# Substitutions in a minibinder against a fungal acyl carrier protein

Target, a putative mitochondrial acyl carrier protein from Ascomycota: MLSRFSSQLRFISAVRPVIPKFQPLRFYSVARPDAEKRILKVVSSFDKIQDPKKVTPTSTFANDLGLDSLDAVEVVMAIEEEFSIQIPDKDADEITSVGDAISYITKNPEAK

Starting binder: SPSSALLRERMLERLIRFIRRLLRIFPKKLKEAKDPAEAIELIRRVREKKARFMRRDIEKLKQQ

Predicted starting complex, target first:
């Protein structure tokens, strides 16, 4: 219906925004790209990781990174510190991959 | 100062949370050990993780 008309600014018809600027202020949560970058740094800095290049946004702690449940406790604690939150034990137990951590942080309004 | 006391309190809360999570996991992993050597190695790992966690927190306090 209303094709956007950024006609006067540029020929870039990718007009402004597929991303709404006023996305509701509901969360004050960390944006996904920022959470991803920070979580990748935390996990790749873990002392048991021999090859930081294997740490990707989809890496599983056990199968891809060789981290067992004891190691996962340390990793989750480091993530809690990085984002200044406390993750309930039930939620912490379900974080078994880098992707799980990213998703949790982006949905948590208390993350900083 | 007051900010020093707040940092120590948060560090204690983190330590307690860390210990609680280890205590939930350790008995399960001990039951999964196939022989005494594996169980002894598990105990060594838990002790080392606790020691490293405490040293890191203390070092952070000294830098603050």
């Amino acid at each position: 219906m209303l094709s956007r008309f950024s006609s006067q600014l540029r020929f870039i018809s990718a007009v402004r925004p597929v991303i709404p600027k006023f996305q509701p202020l509901r969360f004050y949560s960390v944006a996904r790209p920022d959470a991803e970058k920070r979580i990748l740094k935390v996990v790749s800095s873990f002392d048991k990781i021999q090859d930081p290049k294997k740490v990707t946004p989809t890496s599983t702690f056990a199968n891809d990174l060789g981290l067992d449940s004891l190691d996962a406790v340390e990793v989750v604690m480091a993530i809690e510190e990085e984002f200044s939150i406390q993750i309930p034990d039930k939620d912490a137990d379900e974080i078994t991959s880098v992707g799980d951590a990213i998703s949790y942080i982006t949905k948590n309004p208390e993350a900083k | 100062s007051p900010s020093s006391a707040l940092l120590r309190e948060r560090m204690l809360e983190r330590l307690i949370r860390f210990i609680r999570r280890l205590l939930r996991i350790f008995p399960k992993k001990l039951k999964e050990a196939k022989d005494p050597a594996e169980a002894i190695e598990l105990i060594r790992r838990v002790r080392e993780k606790k020691a490293r966690f405490m040293r890191r927190d203390i070092e952070k306090l000294k830098q603050q």

The site is largely helical. The target's hydrophobic L70, V73 and M77 lie among acidic residues, including D68, D71, E74, E80, E81, D89 and D93, with positively charged K48 in a nearby loop. The 64-residue binder meets this surface with two helices rich in arginine and lysine.

All structures and outcomes here are computed predictions, untested by experiment. Each design is made from, and compared with, the best so far, called the reference.

## L42A and F53L

Q: What happens when two hydrophobic side chains in binder helix 2 shrink?

A: The pair is predicted to be harmful. Binder F53 rested against target M77 and binder L42 grazed target L70, but neither replacement holds a contact. Binder R21 and I25 also lose packing there, suggesting poorer coverage of the hydrophobic patch.

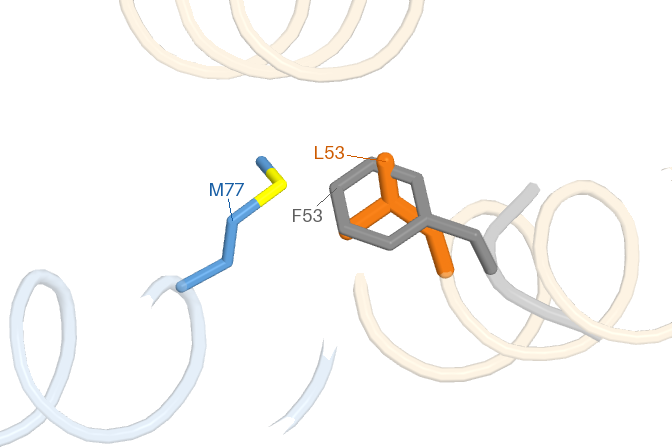
F53L beside target M77, with the old side chain gray, the new one orange and the target's residues blue. Throughout, dashed lines are the polar contacts of just the one model drawn; the text follows the consensus of the predictions, so the two can differ.

## I25V and K49R

Q: How do conservative substitutions in binder helices 1 and 2 fare?

A: Predicted binding is reduced. Binder V25 adds contact with target V73, and R49 keeps the salt bridges to target D71 and E74. However, binder positions 18 and 49 stop packing against target E74, and R17 leaves target M77.

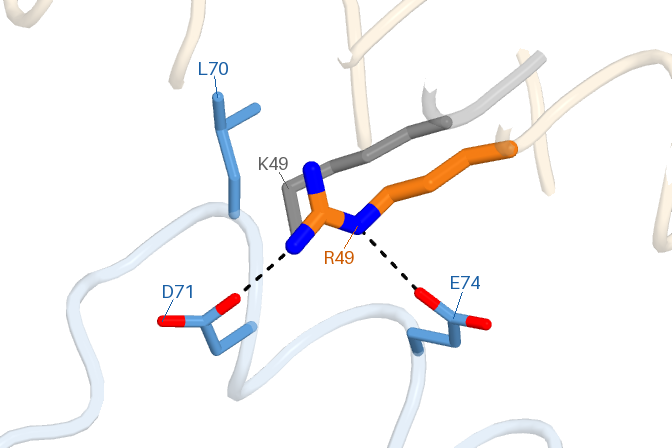
K49R with target L70, D71 and E74.

## K29R and K49R

Q: What if a lysine in each binder helix becomes arginine?

A: This is predicted to be strongly deleterious. Binder R29 still pairs with target D68 but leaves L70. Binder R49 approaches target K48, where like charges may repel, and binder R17 and F18 again lose packing.

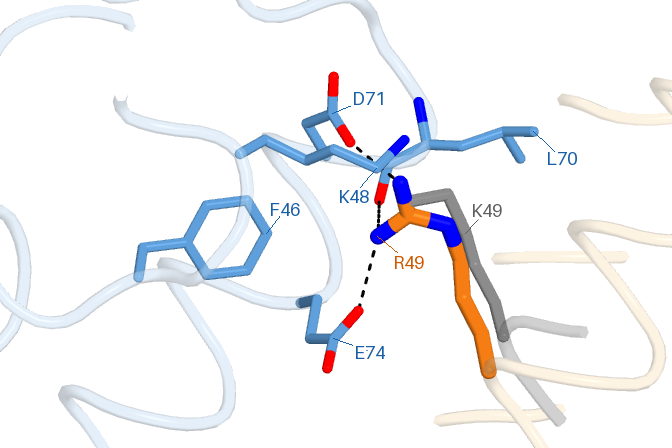
K49R among target K48, L70, D71 and E74.

## K31A and K49R

Q: What does K49R do alongside an alanine in helix 1?

A: Predicted binding is reduced. Binder position 31 has no lasting target contact either way. R49 again nears target K48, and binder I25 loses target L70, so suspicion falls on the arginine.

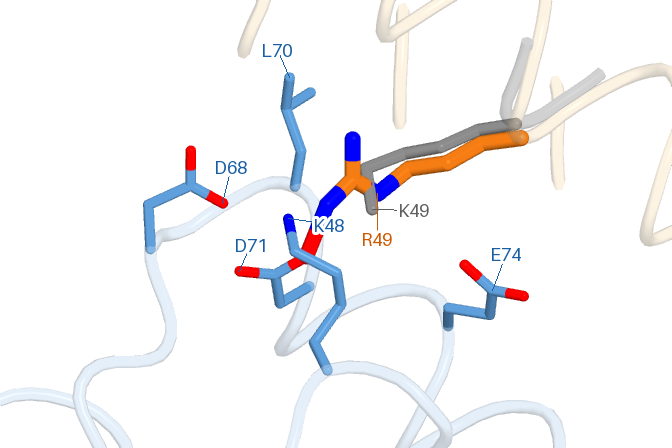
K49R with target K48, D68, L70, D71 and E74.

## R45E and K49R

Q: What if a charge reversal in helix 2 accompanies K49R?

A: The combination is predicted to be harmful. Binder R45 paired with target D68 and D71, whereas E45 puts a negative charge beside D68. Binder R49 picks up D68 but lies near target K48, and binder V46 loses target L70.

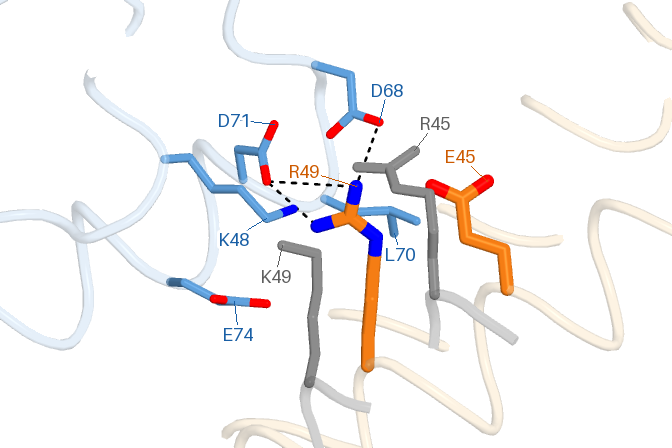
R45E and K49R around target K48, D68, L70, D71 and E74.

## R17E

Q: What does reversing this charge in helix 1 do?

A: It is predicted to be very harmful. Binder R17 formed a salt bridge with target E80, hydrogen-bonded to Q86 and lay against M77. The variant cannot be placed reliably, so repulsion from E80 is only an inference.

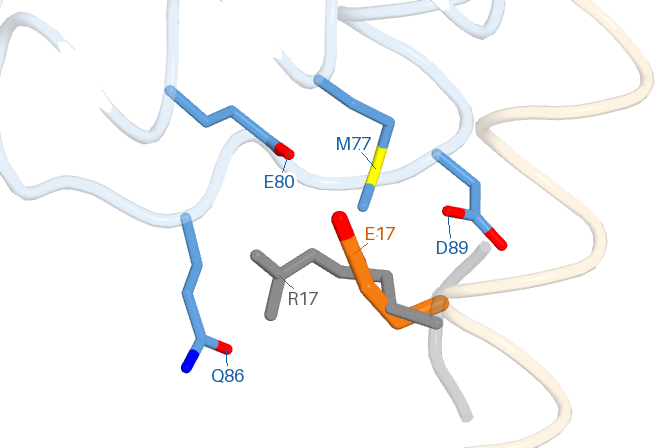
R17E overlaid on the reference pose, with target M77, E80, Q86 and D89.

## R24K and K49R

Q: What if binder positions 24 and 49 exchange side chains?

A: Predicted binding is greatly reduced. In the reference, R24 on helix 1 pairs with target D89 and D93, and K49 with target D71 and E74. The variant's placement is uncertain despite its identical net charge, so contacts cannot explain the loss.

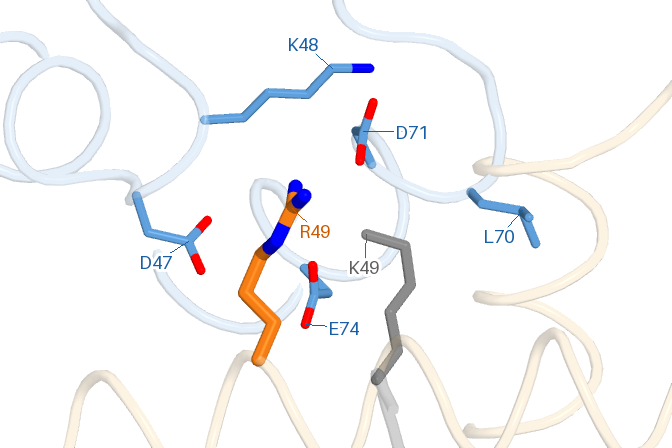
K49R overlaid on the reference pose, with target D47, K48, L70, D71 and E74.

## R17K and F18R

Q: How do lysine and arginine fare at these neighboring helix 1 positions?

A: They are predicted to be strongly deleterious, and no dependable binding geometry emerges. Lysine may reproduce R17's contacts poorly, while R18 puts a charge where a ring lay against target V73, E74 and M77. Either could be responsible.

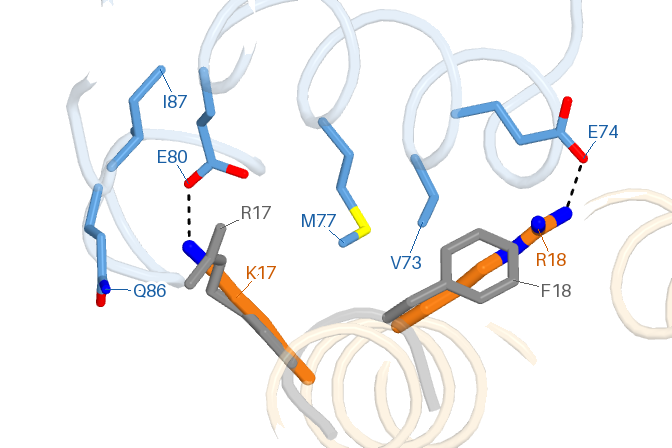
R17K and F18R with target V73, E74, M77, E80 and Q86.

## F18L and P27R

Q: What about leucine at 18 and arginine at 27, both in helix 1?

A: Predicted binding is improved, and this becomes the reference. Binder L18 keeps only target M77, position 27 makes no steady contact before or after, and R17 loses its hydrogen bond to target Q86. These contacts do not explain the gain. Removing proline may steady the helix, but neither substitution is isolated.

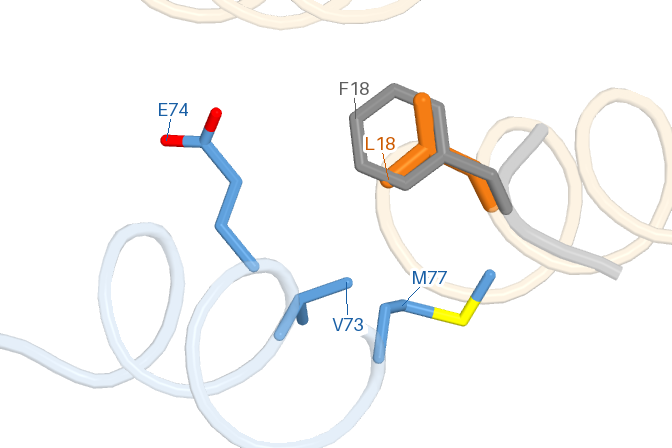
F18L with target V73, E74 and M77.

## R17K and K49F

Q: What follows from lysine at binder position 17 and an aromatic ring at 49?

A: Predicted binding is sharply reduced. Binder K17 keeps target M77 and E80 but loses Q86. Uncharged F49 touches target L70 and D71 but cannot form salt bridges. Binder K29 also loses target D68, and V46 loses target L70.

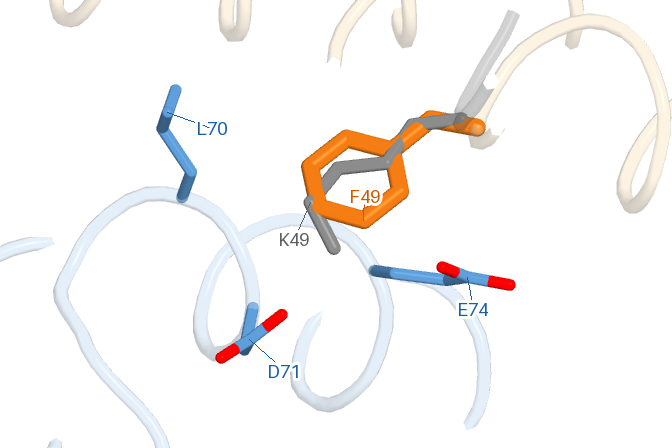
K49F with target L70, D71 and E74.

## I25V

Q: What does this helix 1 substitution do alone?

A: It is predicted to be beneficial and joins F18L and P27R in the reference. Valine, one carbon smaller, touches target S69 and L70 as isoleucine did, so the contacts leave the gain unexplained. Its earlier pairing with K49R may have masked a benefit.

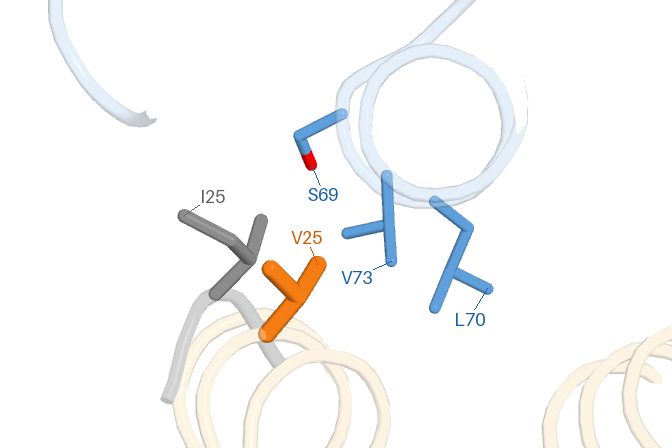
I25V with target S69, L70 and V73.

## L22F and R24Y

Q: What happens with two aromatic rings in helix 1?

A: The design is predicted to be very harmful to binding. Binder F22 reaches target L70 as well as V73, while Y24 lies against target D89, K90 and D93 without arginine's salt bridges. Binder K28 picks up D93, but R21, V25 and K29 lose target M77, S69 and D68, respectively. The added packing apparently cannot compensate.

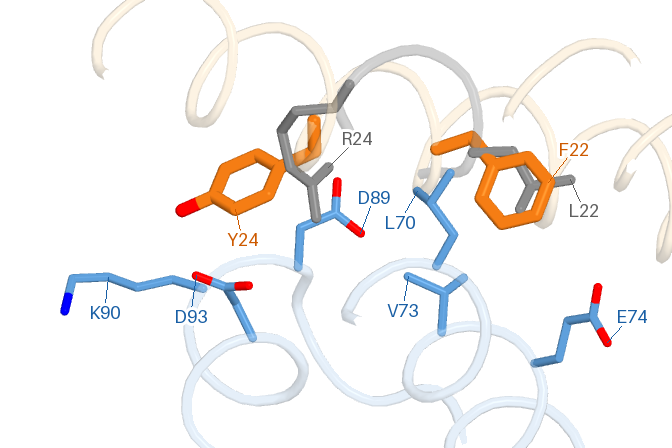
L22F and R24Y with target L70, V73, D89, K90 and D93.

## K49R

Q: What does this helix 2 substitution do by itself?

A: It is predicted to be strongly deleterious. Arginine trades the salt bridge with target E74 for one with D68 and approaches target K48, while binder K29 leaves target L70. Its bulkier tip may disturb nearby packing. Repulsion could contribute, but the I25V and K49R design suffered without that approach to K48.

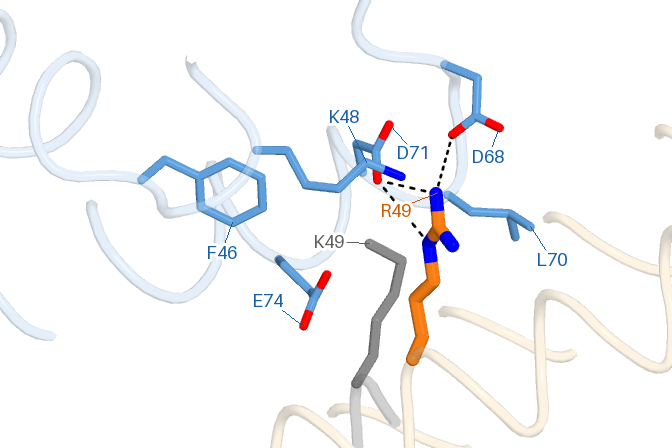
K49R amid target K48, D68, L70, D71 and E74.

## R24E and V46L

Q: How does an acid in helix 1 combine with a larger side chain in helix 2?

A: Predicted binding is greatly reduced. Binder E24 loses target D89 and D93, plausibly through repulsion, and L46 loses valine's contact with target L70. Their effects cannot be separated.

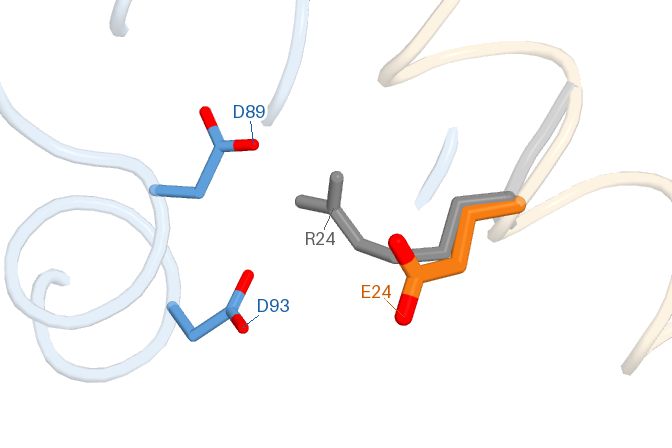
R24E with target D89 and D93.

## R45E

Q: What does this helix 2 reversal do without K49R?

A: It is predicted to be very harmful. Glutamate still touches target L70 and removes the like-charge pairing with target K48. However, it forfeits the salt bridges to target D68 and D71 and sits near D68's negative charge, which seems to matter more.

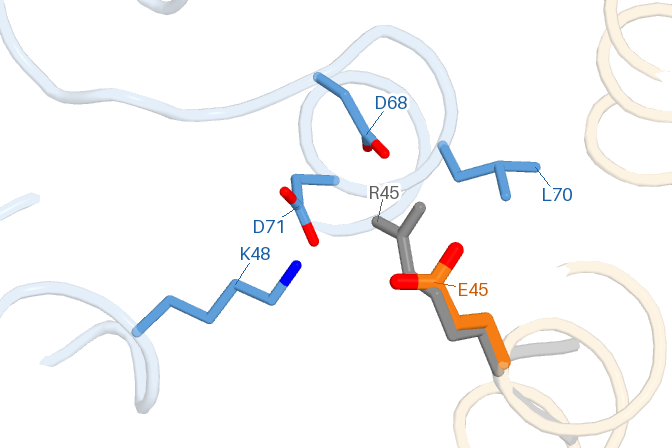
R45E with target K48, D68, L70 and D71.

## R24K and F53H

Q: What about lysine at 24 in helix 1 with histidine at 53 in helix 2?

A: The pair is predicted to be helpful and is carried forward. Binder K24 keeps the salt bridge to target D93 but releases D89. H53 exchanges packing against target M77 for a hydrogen bond to target E74. Binder R14 now touches M77, and R56 regains its salt bridge to target E81. Neither substitution can be credited alone.

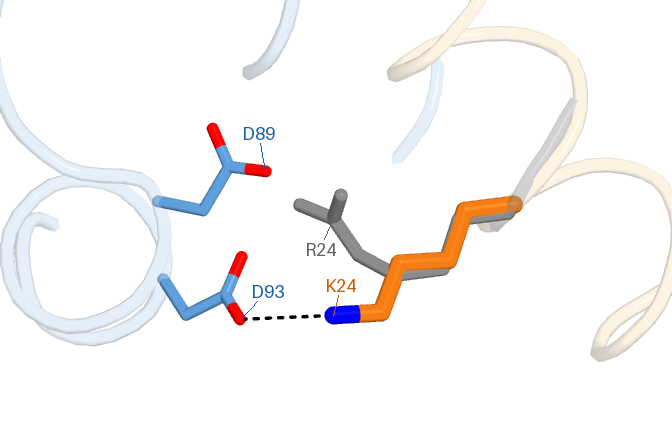
R24K with target D89 and D93.

## The final design

The best design carries F18L, R24K, I25V, P27R and F53H. Its predicted binding is greatly improved over the start, and its interface is modelled with confidence.

Final binder: SPSSALLRERMLERLIRLIRRLLKVFRKKLKEAKDPAEAIELIRRVREKKARHMRRDIEKLKQQ

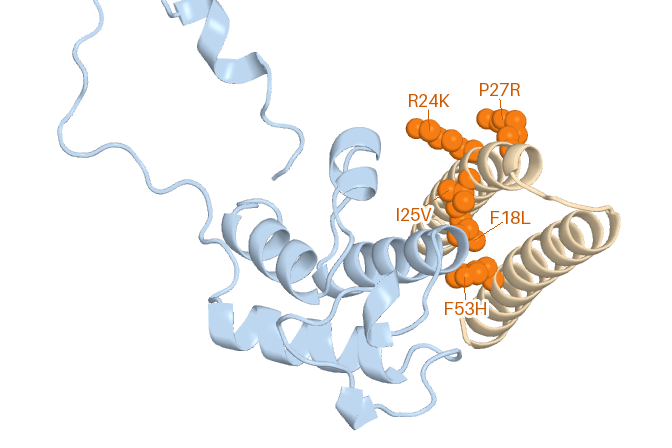
The final complex, with the target pale blue, the binder pale orange and the substituted side chains as orange spheres.

## What this target wants from a binder

The predictions favor compact hydrophobic side chains surrounded by positive charges. Binder L18, L22, V25 and V46 cover target M77, V73 and L70. Around them, binder R17 and R21 pair with target E80, K29 and R45 with target D68, K49 and R52 with target E74, and R14, R56 and K60 with target E81. Several of these positions were never varied.

Single substitutions give the clearest predicted preferences: arginine over glutamate at binder positions 17 and 45, valine over isoleucine at 25, and lysine over arginine at 49. Paired substitutions suggest leucine at 18, a positive charge at 24, arginine instead of proline at 27, and a hydrogen-bonding histidine at 53.

The predictions disfavor acids facing the target's acidic residues and, less certainly, aromatic rings in place of salt bridges or a charge at binder position 18. At position 49, keeping the charge is not enough: the modelled interface favors lysine specifically.